# Mutating a minibinder against an Apple domain-containing protein

The target is an Apple domain-containing protein from Rotaria sp. Silwood2.

Target sequence: MIMSSMIDVEFRCPNASCYPLAKISVSRLLYCQTACLAQERCRTINFHQSNNLCELFAEVPDNNDTILANTGTVLMTIIDGTRVPFD

Starting binder: MKKELKEFIKAIAKAIGIKIKKEERNKHRLIDLVELYAQLKDGEVVDDPIHGLSVKREGNTLILSHKGRTRKFDLSKIKEAVKNGEFDVFDDDQ

Backbone model:
Amino acid sequence: MIMSSMIDVEFRCPNASCYPLAKISVSRLLYCQTACLAQERCRTINFHQSNNLCELFAEVPDNNDTILANTGTVLMTIIDGTRVPFD
Amino acid sequence: MKKELKEFIKAIAKAIGIKIKKEERNKHRLIDLVELYAQLKDGEVVDDPIHGLSVKREGNTLILSHKGRTRKFDLSKIKEAVKNGEFDVFDDDQ
């Protein structure tokens, strides 16, 4: 269906070999979402509302310290609707 | 309505290099992109500089620009097709 979202958290790379696919400046979350969906390898975004920074990642969050609290940041992932934890 | 949505999806897939029939994930990506583009406010532009794609809303028109070529699509027809779940342009799987 769509990307799932979590507010006030950010995706944290699980290891040093994980790097953002891209960092772009965008004024709205919608633009960060479309950038990820257009990128074949993108699975996860961080959108930092304070400075309009959109970070794209090829990995998905899991329970290995990949989700970190960060006020004012929206984490979104590309997953099918059957895998969304809730909501 | 289905025809407008089908043409919009095909234009997006061509611009970003997605092979619709190869992978189920590609179909879901395209559906999600269409739903997001349908949410544009009048006058908004979303740029994808990696693929040279731009989608702009002007009134009831979505204007898709790719590498200097433009195509116009009827937003109301696209929204109605999306609302009715008319994504069978790919297949009858999910």

All structures and binding effects described here are computed predictions, and none is a measurement.

## D32V

In the binder's second helix, D32 lies against target M1 and L37 and hydrogen-bonds to the backbone of target I2. What does D32V do?

Result: Predicted affinity falls, and the starting design remains the running best. The variant cannot be placed reliably on the target. Valine cannot make that hydrogen bond, and its branched shape may fit poorly here.

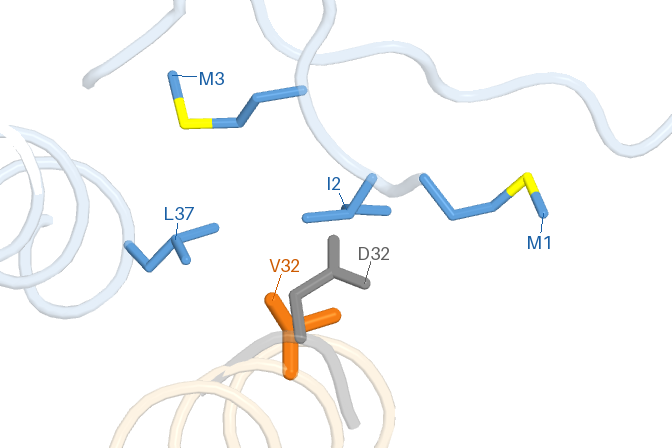
D32V beside target M1, I2, M3 and L37, with the old side chain gray, the new one orange and target residues blue. In every panel, a dashed line is a polar contact in that particular model; the description keeps to bonds found in a majority of the models.

## E44Q

E44, on the binder's first strand, forms a salt bridge with target R28 and a hydrogen bond with target Y31. How does E44Q compare?

Result: It underperforms in silico, with no dependable binding position, and is dropped. Glutamine keeps glutamate's size and can still hydrogen-bond, so the negative charge facing the arginine probably matters.

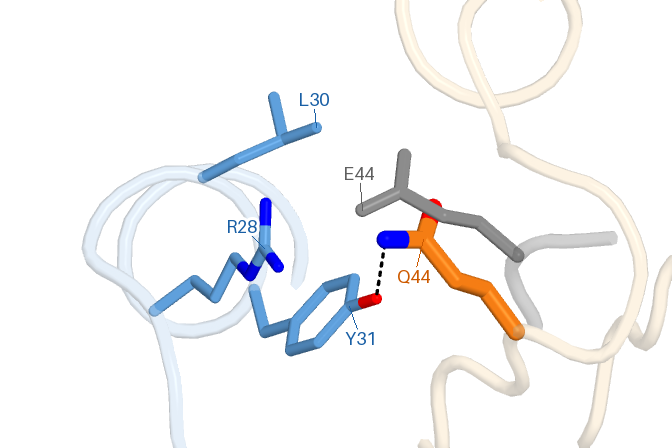
E44Q with target R28, L30 and Y31.

## N26R, E35M and I50Q

In the second helix, N26 has no consistent target contact and E35 grazes target M1, while loop residue I50 brushes target Q39. What follows from N26R, E35M and I50Q?

Result: Predicted affinity rises, and this variant becomes the running best. The binder shifts, with R26 forming a salt bridge to target E40 and M35 resting on target I2. Q50 stays peripheral. Binder H28 gains a hydrogen bond to the target backbone at G81, and binder R29 gains them at C36 and C42 while losing that at A38. Better matching of charge and hydrophobicity may explain the gain, though no mutation is isolated.

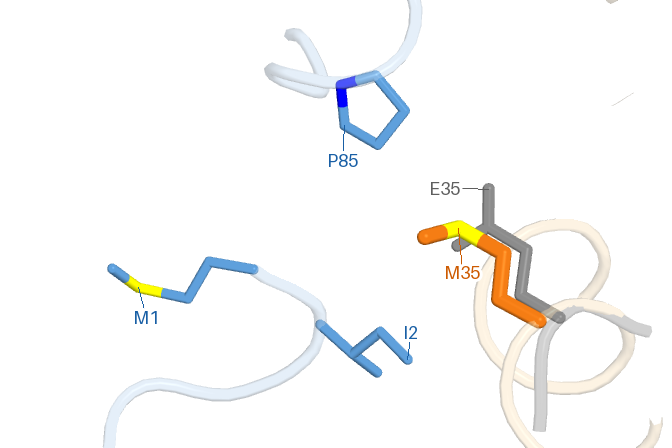
E35M with target M1, I2 and P85.

## V46S

V46, on the first strand, sits against target Y31. What is the effect of V46S?

Result: The variant is expected to be a much weaker binder and is discarded. Its placement is uncertain. Small, polar serine probably cannot replace valine's hydrophobic contact with the aromatic ring.

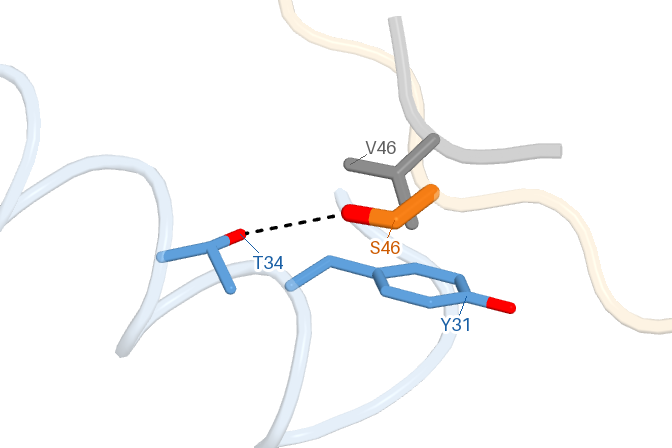
V46S with target Y31 and T34.

## L40F and E44L

Loop residue L40 lightly touches target L30 and Y31, and E44 pairs with target R28 and Y31. How do L40F and E44L fare?

Result: The pair is far inferior by the score, gives no trustworthy complex and is not kept. Leucine can make neither of glutamate's polar interactions, a likely cost given E44Q. The effect of phenylalanine cannot be separated out.

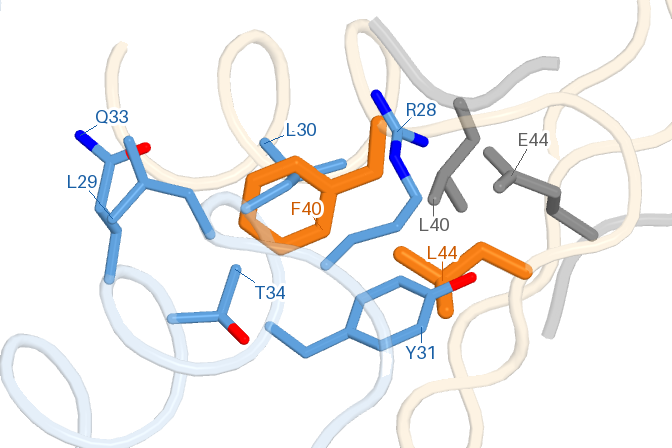
E44L and L40F laid onto the earlier design's pose, with target R28, L29, L30, Y31, Q33 and T34.

## L33A and F87L

L33, in the second helix, covers target T34 and L37. F87, in the fourth, meets target P85 and F86. What happens with L33A and F87L?

Result: Predicted affinity falls sharply, so the running best stands. No clear binding arrangement emerges. Both mutations shrink hydrophobic side chains that touch the target, and either could loosen the fit.

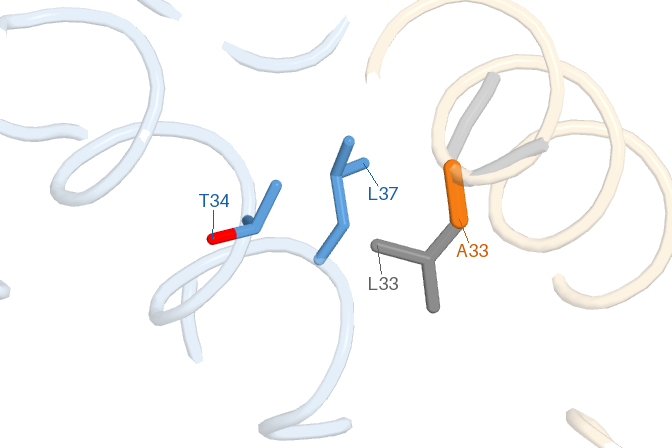
L33A laid onto the earlier design's pose, with target T34 and L37.

## D32G and V45T

D32 now lies against target I2, L37 and R83, forming a salt bridge with the arginine. Strand residue V45 grazes target Y31. What do D32G and V45T bring?

Result: The variant outperforms in silico and is the new running best. G32 only skims target I2 and L37, and T45 remains marginal. The salt bridge disappears, as do the hydrogen bonds from binder H28 and R29 to the target backbone at G81 and L37. These losses do not explain the gain. Removing a charge from beside hydrophobic residues may help, but T45 could also contribute.

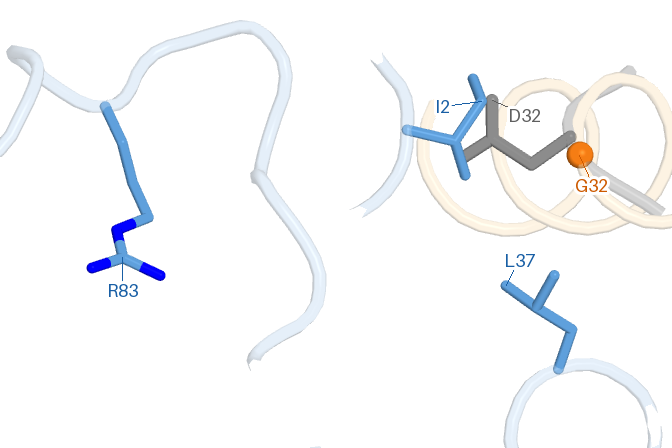
D32G with target I2, L37 and R83.

## V46S alongside G32 and T45

V46 still rests on target Y31, but its neighbor is now threonine. How does V46S do in this setting?

Result: It underperforms heavily in silico and is set aside, again without a reliable placement. The same outcome in two backgrounds suggests that the tyrosine needs a nonpolar partner here.

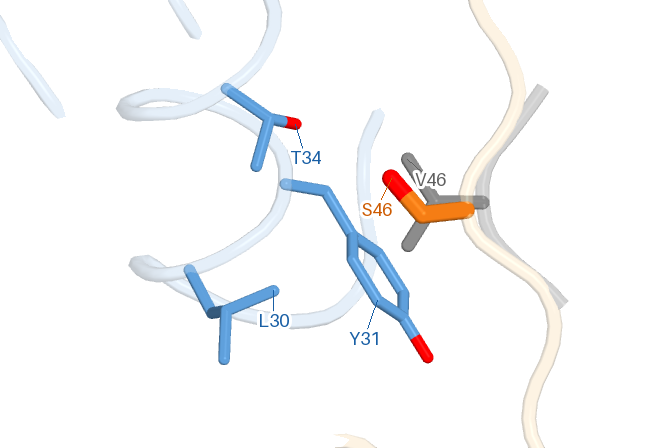
V46S laid onto the earlier design's pose, with target L30, Y31 and T34.

## H28S, Q50I and K72R

H28, in the second helix, touches target I2 and hydrogen-bonds to the backbone of target I79. Q50 brushes target Q39, and K72, on the fourth strand, has no lasting target contact. What comes of H28S, Q50I and K72R?

Result: A weaker binder is expected, and the mutations are dropped. S28 hardly reaches target I2, while I50 and R72 make no consistent contact. Losing histidine's reach and hydrogen bond is a plausible cause, though it is not tested alone.

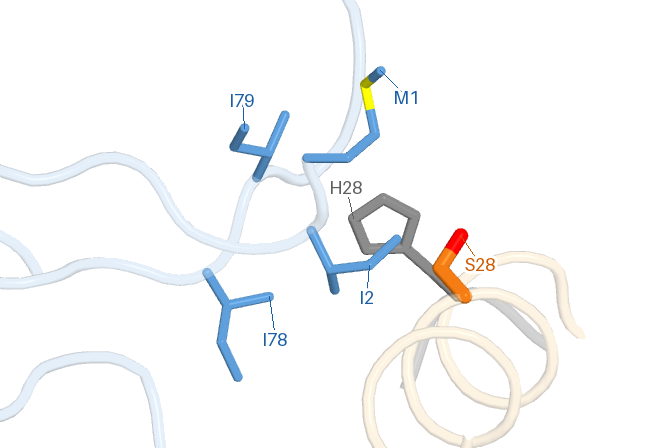
H28S with target M1, I2, I78 and I79.

## I18M, D47H and Q50I

Loop residue I18 and strand residue D47 have no regular target contact, and Q50 just reaches target Q39. How do I18M, D47H and Q50I compare?

Result: Predicted affinity is essentially unchanged, and the running best stays. M18 settles against target E40 and I50 against target Q39, while H47 finds no partner. Nonpolar contact with these polar residues may be worth little, or the effects may cancel.

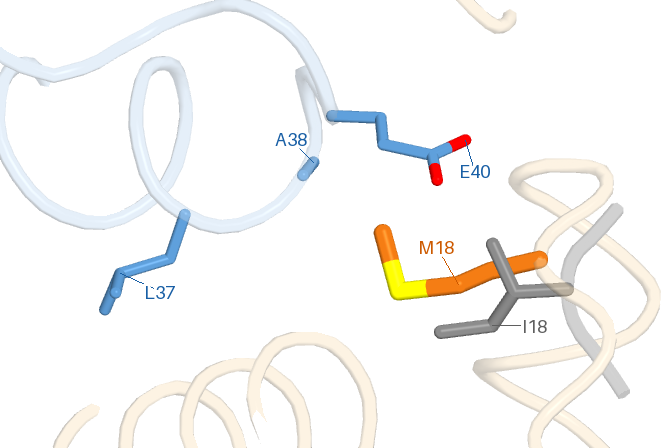
I18M with target L37, A38 and E40.

## G32W and E44W

G32 skims target I2 and L37, while E44 holds target R28 and Y31. What happens with G32W and E44W?

Result: Predicted affinity drops steeply, and neither mutation is kept. The binder has no convincing position on the target. W32 may crowd a tight space, and W44 removes the charge that complements the arginine.

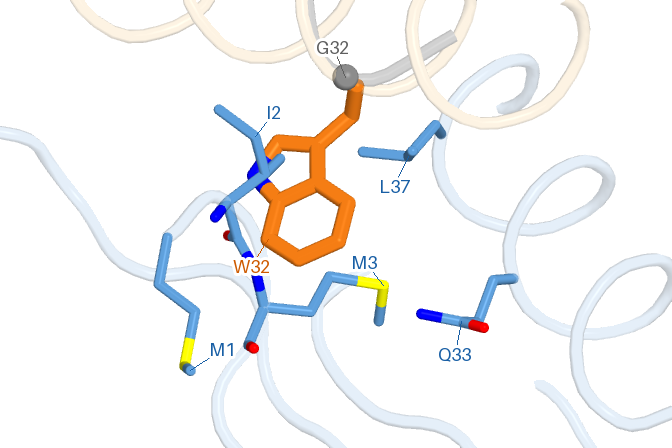
G32W laid onto the earlier design's pose, with target M1, I2, M3, Q33 and L37.

## I18M, D48N and D91L

Strand residue D48 grazes target A38, while I18 and the fourth helix's D91 lack stable target contacts. What do I18M, D48N and D91L do?

Result: This variant is superior by the score and takes over as the running best. M18 meets target E40, N48 lightly touches target T34, A35 and A38, and L91 has no steady partner. Binder M35 regains contact with target I2, and binder H51 trades its contact against target A38 for a hydrogen bond to that residue's backbone. I18M also appeared in a neutral variant, so the other mutations may matter, perhaps by removing negative charge.

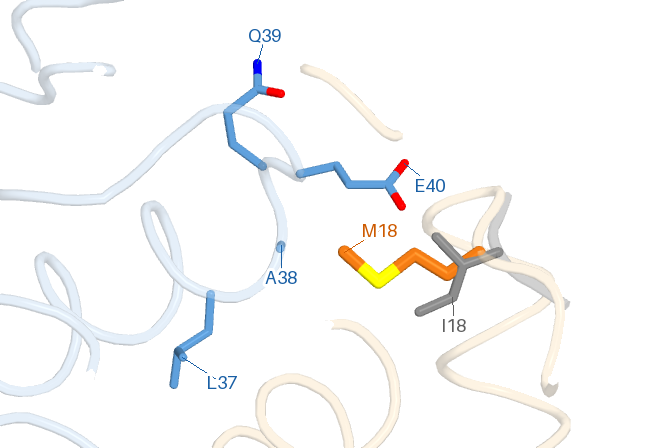
I18M with target L37, A38, Q39 and E40.

## L33Y, V46T and H51L

L33 covers target T34, L37 and A38, V46 meets target Y31, and loop residue H51 hydrogen-bonds to the backbone of target A38. How do L33Y, V46T and H51L fare?

Result: The variant is far inferior by the score and is discarded. Its binding geometry is unresolved. Tyrosine adds bulk, threonine brings a hydroxyl to a hydrophobic contact, and leucine lacks histidine's hydrogen-bonding ring. Any of these could be responsible.

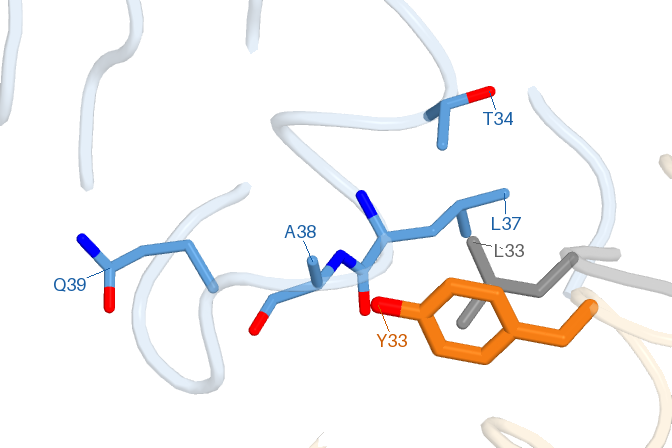
L33Y with target T34, L37, A38 and Q39.

## R25K, E44R and H51A

R25, in the second helix, forms a salt bridge with target D80 but lies against the similarly charged target R43. E44 pairs with target R28 and Y31, and H51 with target A38. What follows from R25K, E44R and H51A?

Result: A much weaker binder is expected, and the running best holds. No reliable complex is predicted. R44 probably repels target R28, although the shorter K25 and the loss of histidine may add to the cost.

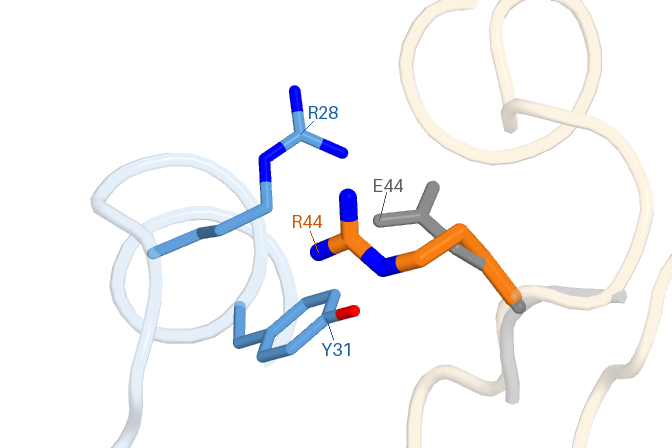
E44R laid onto the earlier design's pose, with target R28 and Y31.

## M18N, K22N and G32N

M18 rests on target E40, loop residue K22 has no consistent partner, and G32 skims target I2 and L37. What is the effect of M18N, K22N and G32N?

Result: The variant underperforms by a wide margin in silico and is dropped. N18 and N22 make no steady contact, while N32 presses against target I2 and L37. Binder K19 and I20 now touch target E40, but binder R26 loses its salt bridge to it. That loss, or a polar group beside hydrophobic residues, may be to blame.

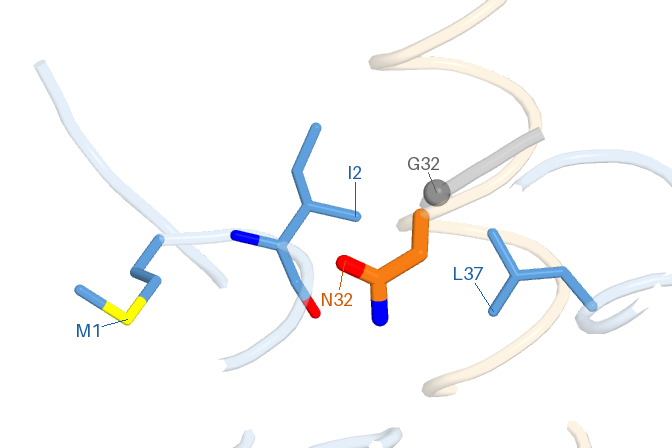
G32N with target M1, I2 and L37.

## E24Q

E24, in the second helix, lightly touches target T82 and R83. What does E24Q do?

Result: Predicted affinity rises, making this the running best. Q24 has no lasting target contact. Binder E23 no longer sits near the like charge of target E40, and binder R25 stops pressing on target R43, though binder H28 loses a hydrogen bond to the backbone of target I2. The benefit may be indirect, through reduced repulsion.

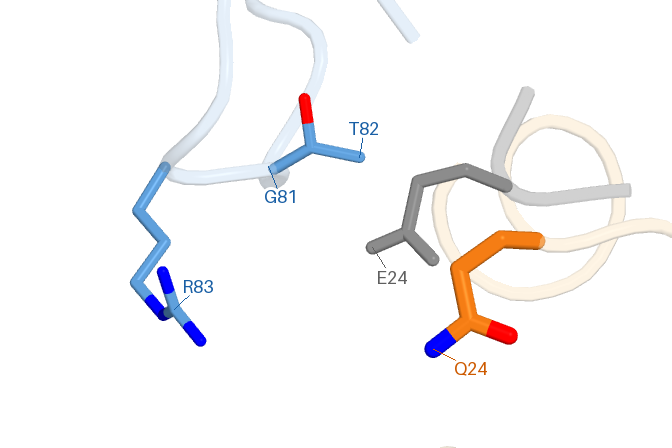
E24Q with target G81, T82 and R83.

## G32A, D47H and Q50I

G32 lies just within reach of target I2 and L37, D47 has no regular partner, and Q50 brushes target Q39. How do G32A, D47H and Q50I compare?

Result: The variant is inferior by the score and is not adopted. A32 contacts target I2 and L37 more fully, and I50 moves onto target A22 and I24, while H47 stays unengaged. Binder R29 loses its contact against target L37 and its hydrogen bond to the backbone of target E40. D47H and Q50I were part of a neutral variant earlier, so even alanine may crowd position 32, though this is not isolated.

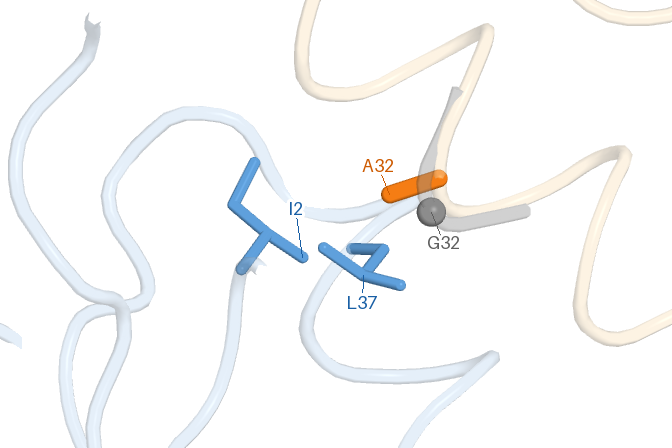
G32A with target I2 and L37.

## The overall best design

The best design carries I18M, E24Q, N26R, D32G, E35M, V45T, D48N, I50Q and D91L. It is far superior to the start by the score, and its interface is predicted with confidence.

Final binder: MKKELKEFIKAIAKAIGMKIKKEQRRKHRLIGLVMLYAQLKDGETVDNPQHGLSVKREGNTLILSHKGRTRKFDLSKIKEAVKNGEFDVFLDDQ

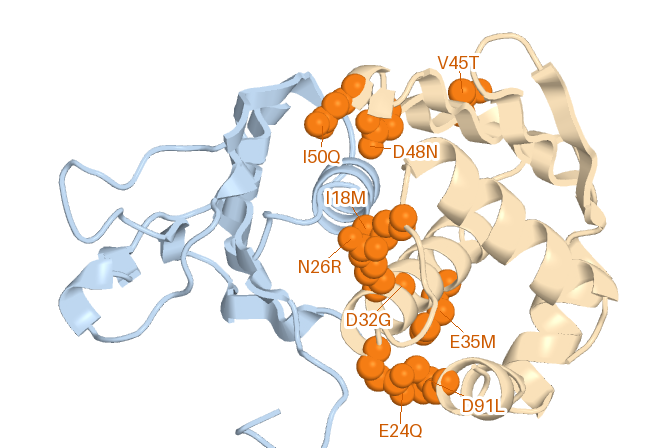
The final complex, with the target pale blue, the binder pale orange and side chains that differ from the start as orange spheres.

## What this target wants from a binder

The predictions favor hydrophobic cover for the target helix spanning L30 to A38, supplied by binder I16, L33, L36, Y37 and V46. Binder I31 adds contact with target I2, and binder M18 lies against target E40.

Around this patch, they favor complementary charges: binder E44 for target R28, binder R26 for target E40, and binder R25 for target D80. Binder R29 hydrogen-bonds to the target backbone between C36 and C42, and binder H51 does so at A38. Histidine appears preferable to serine at binder position 28.

The clearest changes to avoid are removing the negative charge of binder E44 and replacing binder V46 with a small polar residue. Less certainly, since the evidence comes mostly from combined mutations, the predictions favor leucine at binder position 33, glycine at 32, and uncharged residues at 24 and 48. Extra contact alone does not ensure higher predicted affinity.